The target is a bacterial DUF5678 domain-containing protein.

Target sequence: MQTMSMSSDFDLTAFAEKAERIYAERYKADFEKLYHGKIVAIEPESGECFLGDSKMAAAISAKKRFPGGVFHFIRVGHQAMYKRR

Starting binder sequence: SKKLRKKLKKEAKRILNIFKRLEKEPPPDEKDLEELLSLLRESYREHDTKRAKFMFKYLYELAELIKKNGSKSGVKEAIEDLKIWRFLLFGDQ

In silico complex, binder last:
Amino acid sequence: MQTMSMSSDFDLTAFAEKAERIYAERYKADFEKLYHGKIVAIEPESGECFLGDSKMAAAISAKKRFPGGVFHFIRVGHQAMYKRR
Amino acid sequence: SKKLRKKLKKEAKRILNIFKRLEKEPPPDEKDLEELLSLLRESYREHDTKRAKFMFKYLYELAELIKKNGSKSGVKEAIEDLKIWRFLLFGDQ
Repeated sequence: MQTMSMSSDFDLTAFAEKAERIYAERYKADFEKLYHGKIVAIEPESGECFLGDSKMAAAISAKKRFPGGVFHFIRVGHQAMYKRR
Repeated sequence: SKKLRKKLKKEAKRILNIFKRLEKEPPPDEKDLEELLSLLRESYREHDTKRAKFMFKYLYELAELIKKNGSKSGVKEAIEDLKIWRFLLFGDQ
């Protein structure tokens, strides 16, 4: 649809897909064994992650490392949270 | 700028309050949804920072799904996400 003026400057799907790929490749196997139900914040440009008992706890850690960053949140052992909207 | 940051803070709070109203409405009120979509479009165009653009675009796409589907299923998540984004944007301020 060409009527949306919110352009492709931020491709939300591409951002989430990159973060999910990083998680699957680097963290998922170990985290599913150790941290089921925990929240992971992924910073996709660095590939770094931040683990927390809640989305807010993960966000606090992520902000300390990347004060201006944008993060993708994943719950360990569940499908990508953005797809469950 | 400090003026834009204050405006962003007010806009994020207005958006949060509209989502809270939507949560209490069975079904979502179309006037509240149109107010929300208009505000999100305006705010998206007014702010150039990566985090602000991301937030407004994310919430706009969610609001469109709520309107399209006539469903409140994403509203509670939006409220939680807005609280996270207000923390990320404004922190202990």

Every structure and every change in binding described here was computed, and none was measured.

The first step changed the binder's leucine 65 to glutamate. Leu65, on helix 3, had no lasting contact with the target. Compared with the reference, the best design so far and here the starting binder, the mutation produced looser predicted binding. Glu65 made no contact either, but binder Lys57 lost its hold on target Ser7 and Phe10, so the cost may have been indirect.

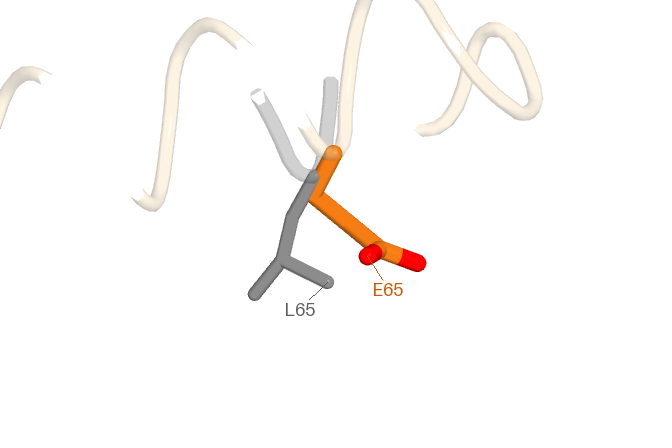
Leucine 65 to glutamate, with the old binder laid onto the new pose and no target residue near enough to draw; close-ups show old side chains gray, new ones orange and target residues blue. These views use one predicted model apiece and draw its polar contacts as dashes; the discussion ignores those that don't recur across predictions.

Step 2 changed tyrosine 60 to phenylalanine, on helix 3, where the ring lay against target Met6. Predicted binding stayed put. Phe60 kept that contact, suggesting that the methionine needed only the ring and had little use for the hydroxyl.

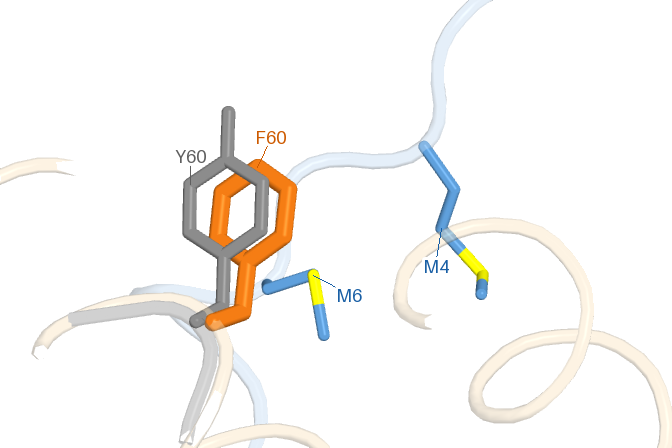
Tyrosine 60 to phenylalanine, with target Met4 and Met6.

Step 3 changed leucine 88 to glutamine. On helix 4, Leu88 rested against target Lys63 and Phe71, and its backbone hydrogen-bonded to that lysine. The predicted verdict was much worse binding, and the variant could not be placed reliably on the target. Glutamine is close to leucine in size, so the likely problem was burying a polar amide against an aromatic ring.

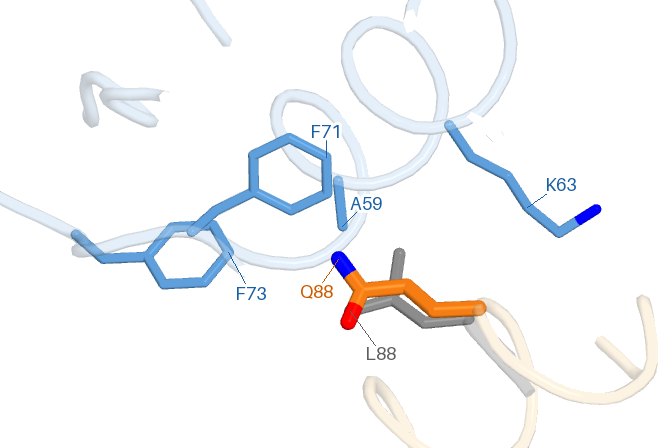
Leucine 88 to glutamine, with target Ala59, Lys63, Phe71 and Phe73.

Step 4 changed glutamate 80 to leucine, at a helix 4 position that only grazed target Lys55. When this was introduced into the reference, predicted binding declined. Leu80 found no steady partner. Binder Tyr58 gained contact with target Leu12, but binder Lys50 left target Val70 and the backbone of binder Phe87 lost its bond to target Lys63. Removing a negative charge near Lys55 may have contributed.

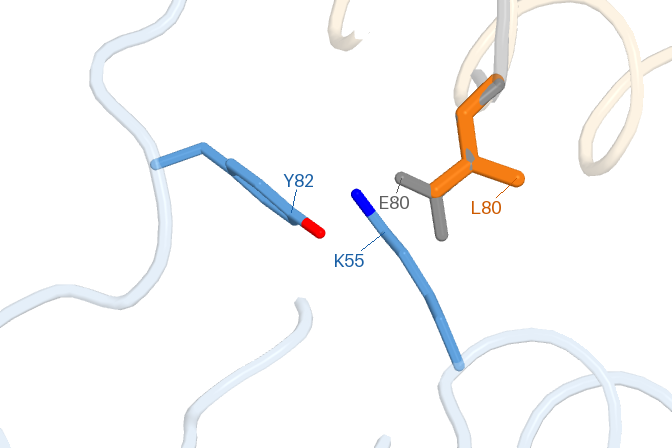
Glutamate 80 to leucine, with target Lys55 and Tyr82.

Step 5 combined arginine 45 to lysine with isoleucine 84 to valine. Arg45, on helix 2, had no regular target partner, while Ile84, on helix 4, touched target Lys55, Met56 and Phe73. The binder became neither tighter nor weaker in the prediction. Lys45 remained uninvolved, and the shorter Val84 kept Lys55 and Met56 but fell short of Phe73. Binder Lys57 also lost its bond to target Ser7. Neither loss appeared to matter much.

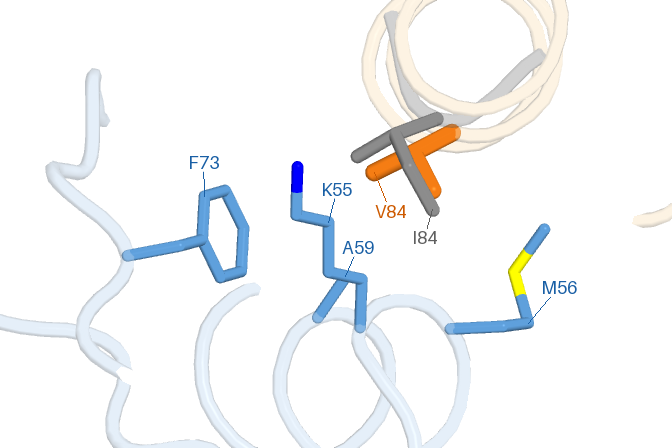
Isoleucine 84 to valine, with target Lys55, Met56, Ala59 and Phe73.

Step 6 paired arginine 41 to lysine with the same isoleucine 84 to valine. Arg41, on helix 2, only brushed target Met6. With these mutations, predicted affinity held steady. Lys41 lay against target Met4, Val84 again missed Phe73, and binder Tyr44 lost its hydrogen bond to target Asp9. Valine thus seemed an adequate hydrophobic substitute, although it was never tested alone.

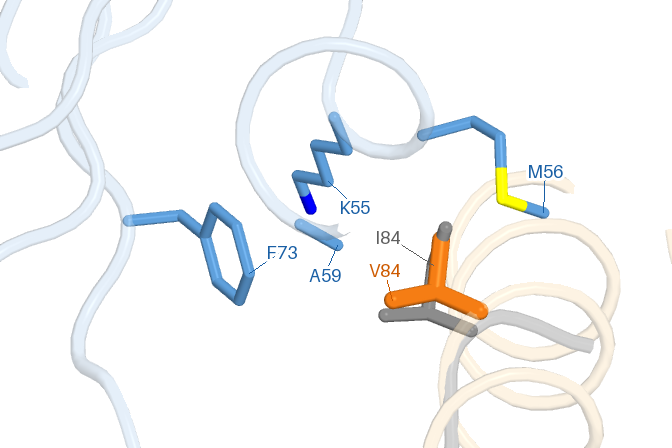
Isoleucine 84 to valine in the Lys41 variant, with target Lys55, Met56, Ala59 and Phe73.

Step 7 changed phenylalanine 87 to arginine. This helix 4 ring covered target Met56, Ala59, Ile60 and Lys63, and the residue's backbone bonded to Lys63. Against the reference, the mutation produced far looser predicted binding, with no dependable binding geometry. A flexible, positively charged chain was probably a poor replacement for a ring on a largely hydrophobic helix face next to a lysine.

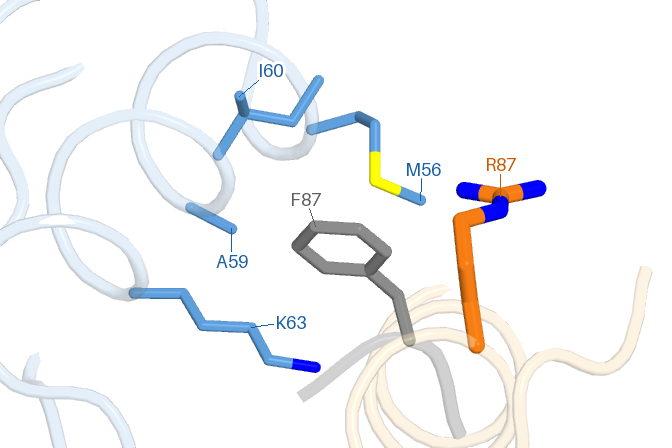
Phenylalanine 87 to arginine, with the variant laid onto the earlier design's pose beside target Met56, Ala59, Ile60 and Lys63.

Step 8 changed glutamate 64 to serine, at a helix 3 position with no persistent target contact. Predicted binding stayed where it was. Ser64 also stood clear, which probably explained the indifference. Binder Tyr44 lost its bond to target Asp9 and binder Lys57 its packing with target Phe10, at no evident cost.

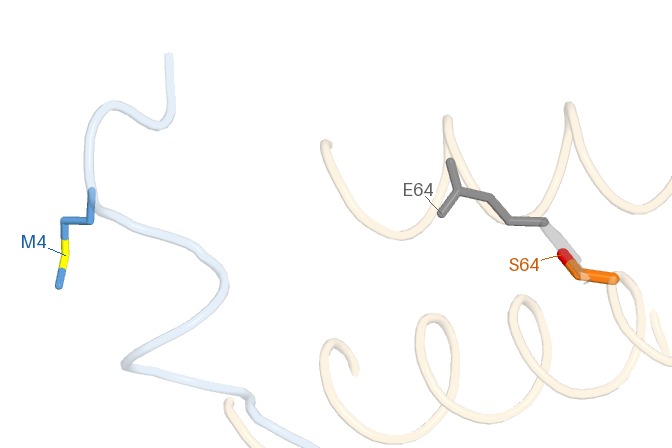
Glutamate 64 to serine, with target Met4.

Step 9 combined leucine 37 to methionine with lysine 50 to leucine. Leu37, on helix 2, did not engage the target. Lys50, on helix 3, lay across target Phe10 and Val70 and formed a salt bridge with target Glu45. The verdict was improved predicted binding, and the variant became the reference, carrying both mutations forward. Met37 stayed off the target. Leu50 gave up the salt bridge but kept Phe10 and Val70, and binder Phe54 now reached Phe10 too. Leucine plausibly suited these nonpolar neighbours better, but the credit could not be divided between the mutations.

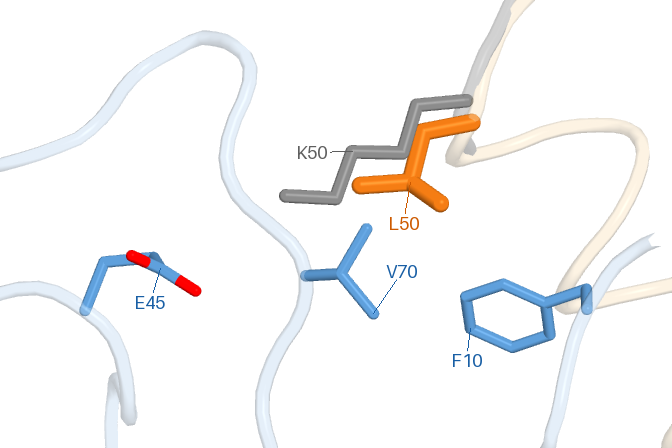
Lysine 50 to leucine, with target Phe10, Glu45 and Val70.

Step 10 combined tyrosine 44 to phenylalanine with phenylalanine 90 to tyrosine. In the new reference, Tyr44 on helix 2 touched target Met4 and Met6 and hydrogen-bonded to the Met6 backbone, while Phe90 on helix 4 skimmed target Lys63. With the pair introduced, predicted binding declined sharply. Phe44 touched Met6 and Ser7 without a hydrogen bond, Tyr90 remained marginal, and binder Arg51 left target Val70. The missing hydroxyl at 44 was a possible cause, but so was the added one at 90, and the contacts hardly explained so large a drop.

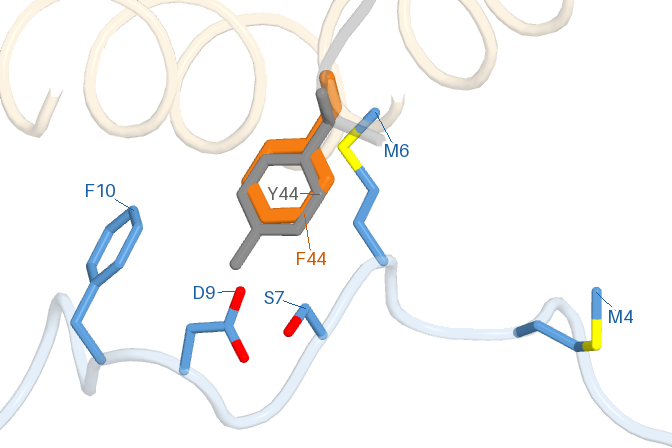
Tyrosine 44 to phenylalanine, with target Met4, Met6, Ser7, Asp9 and Phe10.

Step 11 changed lysine 57 to arginine. From helix 3, Lys57 hydrogen-bonded to the backbone of target Met6, Ser7 and Phe10 and lay against Met6, Ser7 and Leu12. The binder became weaker in the prediction. Arg57 kept its packing with Met6 and Leu12 but bonded only to Met6. The charge was unchanged, so shape probably mattered: lysine's compact tip can sit among converging backbone carbonyls where a broad, flat guanidinium fits less well.

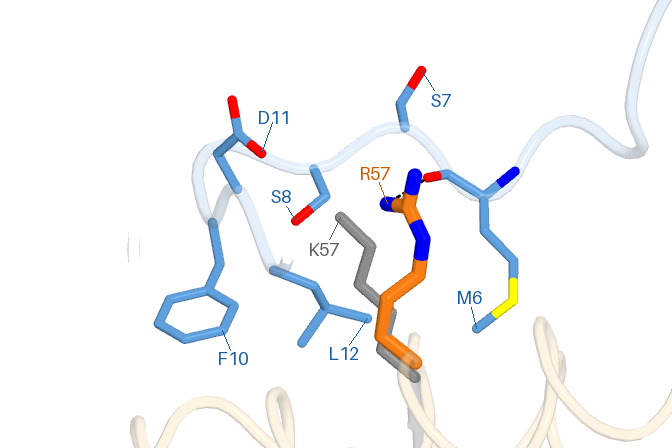
Lysine 57 to arginine, with target Met6, Ser7, Ser8, Phe10, Asp11 and Leu12.

Step 12 combined tyrosine 44 to lysine with leucine 65 to tryptophan. Tyr44 held target Met4 and Met6, and in this reference Leu65 touched target Arg85. Predicted affinity fell. Trp65 kept Arg85, but Lys44 left both methionines and only just reached target Asp9. Binder Lys57 lost some of its grip on target Met6 and Phe10, and binder Arg51 traded packing with target Gly69 for a hydrogen bond. Losing the tyrosine may have unsettled the target's N-terminal loop, though the tryptophan could also have been responsible.

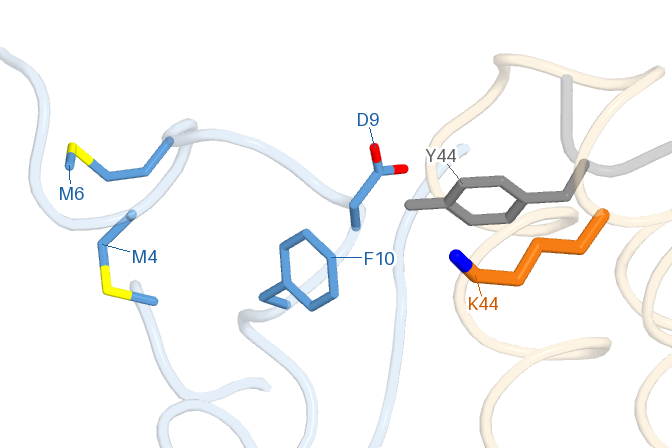
Tyrosine 44 to lysine, with target Met4, Met6, Asp9 and Phe10.

Step 13 combined arginine 41 to valine with leucine 88 to aspartate. Arg41 now lay along target Met4 and Met6, and Leu88 against target Lys63 and Phe71. Relative to the reference, the pair produced much looser predicted binding. Val41 kept both methionines, whereas Asp88 lost Phe71 and the backbone bond to Lys63. Binder Glu80 gained target Lys55, but binder Ile84 lost target Phe73, and binder Phe87 lost target Ala59 and its own bond to Lys63. Although not isolated, aspartate was the likelier cause, since glutamine alone had also been very costly here.

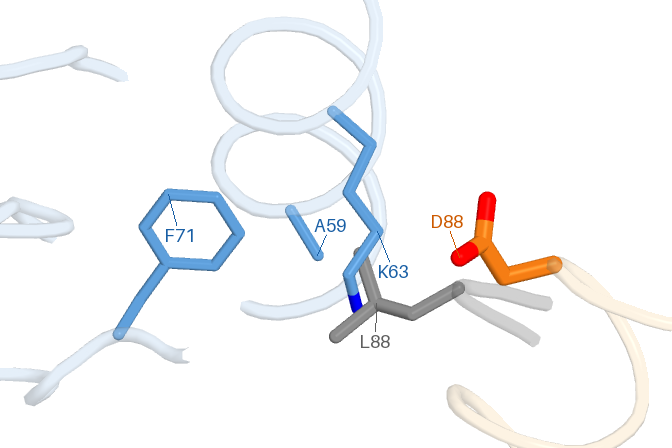
Leucine 88 to aspartate, with target Ala59, Lys63 and Phe71.

Step 14 changed lysine 57 to asparagine, at the position bonded to the backbone of target Met6, Ser7 and Phe10. Predicted binding went down. Asn57 touched only target Leu12, and contacts shifted elsewhere, including a new salt bridge between binder Glu77 and target Lys55 that did not make up the loss. Asparagine was presumably too short to reach the carbonyls. Together with the arginine result, this suggested a need for both lysine's length and its small charged tip.

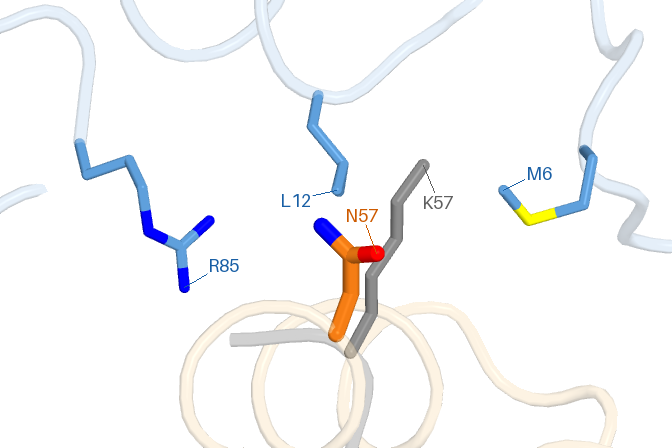
Lysine 57 to asparagine, with the old binder laid onto the new pose near target Met6, Leu12 and Arg85.

Step 15 changed arginine 51 to leucine. On helix 3, Arg51 hydrogen-bonded to the backbone of target Pro67 and ran along Gly68, Gly69 and Val70. Predicted binding improved, and this variant became the reference. Leu51 kept only Gly68 and Val70. An exposed hydrogen bond competes with water and may be worth little, while leucine could probably cover the valine with less loss of flexibility and no charge to desolvate.

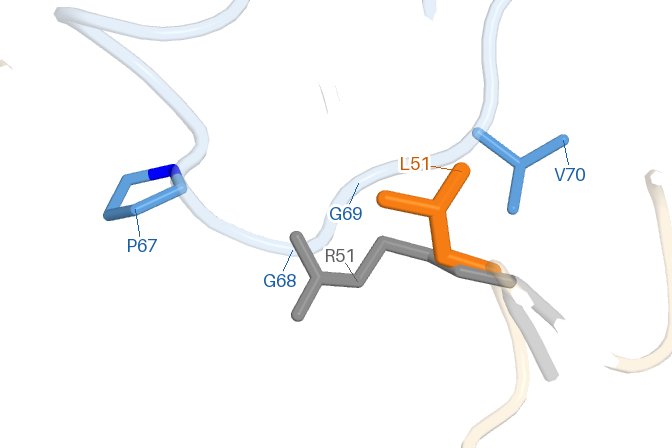
Arginine 51 to leucine, with target Pro67, Gly68, Gly69 and Val70.

Step 16 changed arginine 41 to methionine. In this reference, Arg41 made only glancing contact with target Met6. When the mutation was introduced, predicted binding held steady. Met41 settled against target Ser5 and Met6, but extra contact with this probably mobile end of the target seemed to add little.

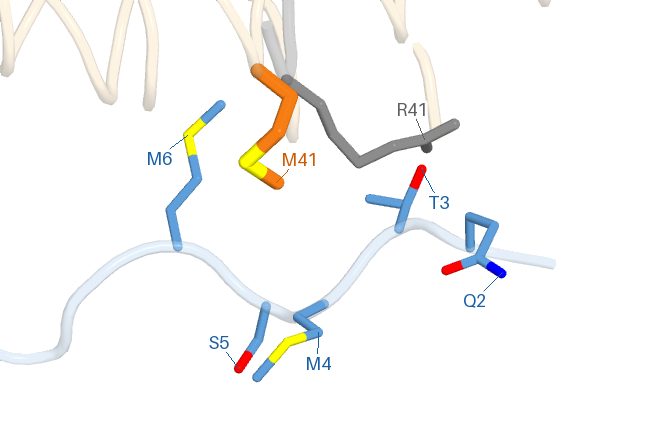
Arginine 41 to methionine, with target Gln2, Thr3, Met4, Ser5 and Met6.

Step 17 changed phenylalanine 87 to tyrosine, at the ring covering target Met56, Ala59, Ile60 and Lys63. The binder was predicted to be neither tighter nor weaker. Tyr87 lost Ala59 and the backbone bond to Lys63 but kept the other packing. Set beside the arginine result, this suggested that the aromatic ring was the important feature.

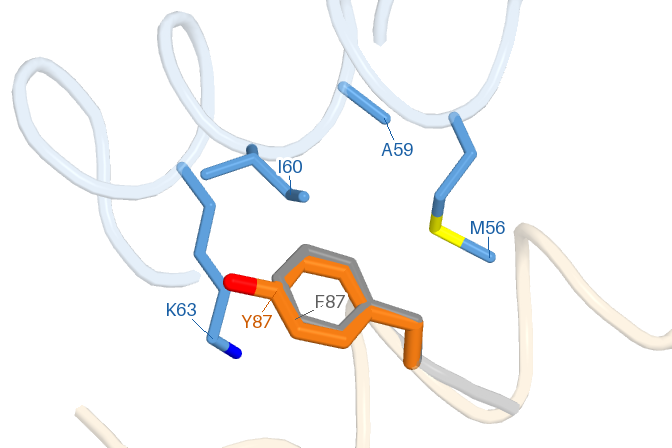
Phenylalanine 87 to tyrosine, with target Met56, Ala59, Ile60 and Lys63.

Step 18 changed phenylalanine 54 to valine. On helix 3, Phe54 nestled among target Phe10, Leu12, Phe15 and Val70. With this mutation, predicted affinity fell. Val54 kept Phe10 and Val70 but lost Leu12 and Phe15, and binder Glu61 also left Leu12. Valine was hydrophobic but evidently too small to fill the space.

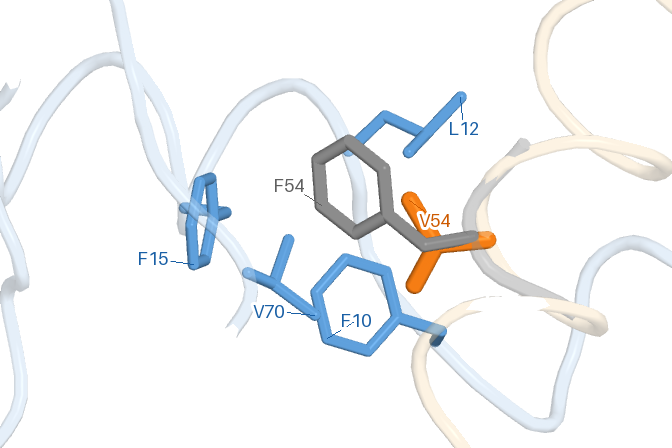
Phenylalanine 54 to valine, with target Phe10, Leu12, Phe15 and Val70.

Step 19 combined phenylalanine 54 to valine, in that same hydrophobic cluster, with tyrosine 60 to phenylalanine, beside target Met6. Compared with the reference, the pair produced looser predicted binding. Phe60 kept Met6, and Val54 again missed target Leu12 and Phe15. The single mutations in steps 2 and 18 pointed to the valine as the cause.

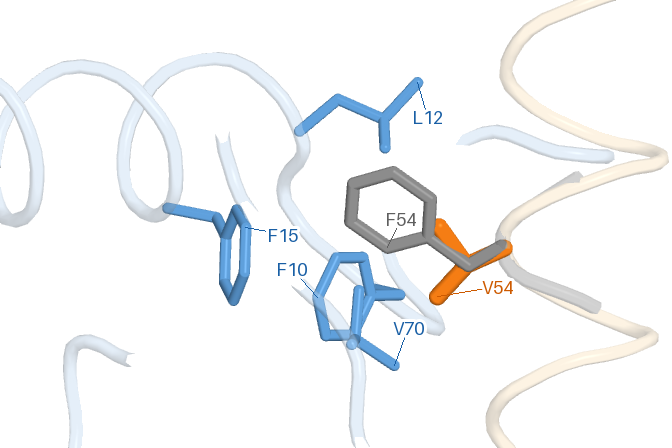
Phenylalanine 54 to valine in the Phe60 variant, with target Phe10, Leu12, Phe15 and Val70.

The best design was the reference from step 15, carrying leucine 37 to methionine, lysine 50 to leucine and arginine 51 to leucine. It was predicted to bind far better than the starting binder, with a confidently modelled interface.

Final binder sequence: SKKLRKKLKKEAKRILNIFKRLEKEPPPDEKDLEELMSLLRESYREHDTLLAKFMFKYLYELAELIKKNGSKSGVKEAIEDLKIWRFLLFGDQ

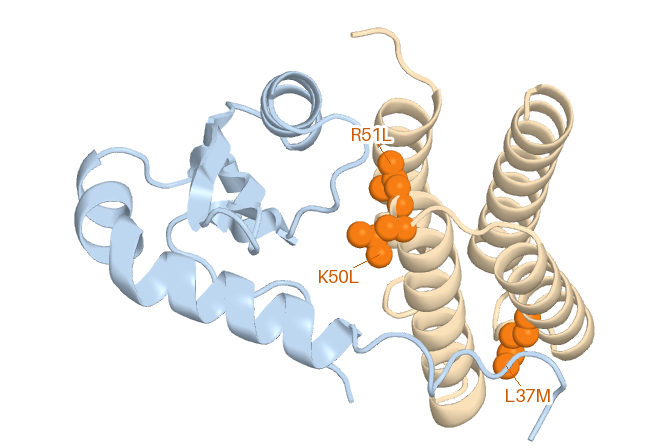
The final complex, with the target pale blue, the binder pale orange and the side chains that differ from the start as orange spheres.

The predictions favored a binder that covered two hydrophobic areas of this target. At the one formed by target Phe10, Leu12, Phe15 and Val70, they favored a large ring at binder position 54, with leucine at 51 and probably at 50, even at the price of polar bonds. At the other, spanning target Met56, Ala59, Ile60, Lys63, Phe71 and Phe73, they favored an aromatic residue at binder position 87, leucine at 88, and isoleucine or valine at 84.

The clearest polar preference was for binder Lys57, reaching the backbone of the target's N-terminal loop. Beside target Met6, either ring served at binder position 60, and Tyr44 seemed best kept, although it was only replaced in paired mutations. Binder positions 41, 45 and 64 appeared tolerant. The predictions argued against polar or charged residues at 88, arginine at 87, a small side chain at 54, and arginine or asparagine at 57. They also disfavored glutamate at 65 and leucine at 80, so a position with little direct contact was not necessarily free to change.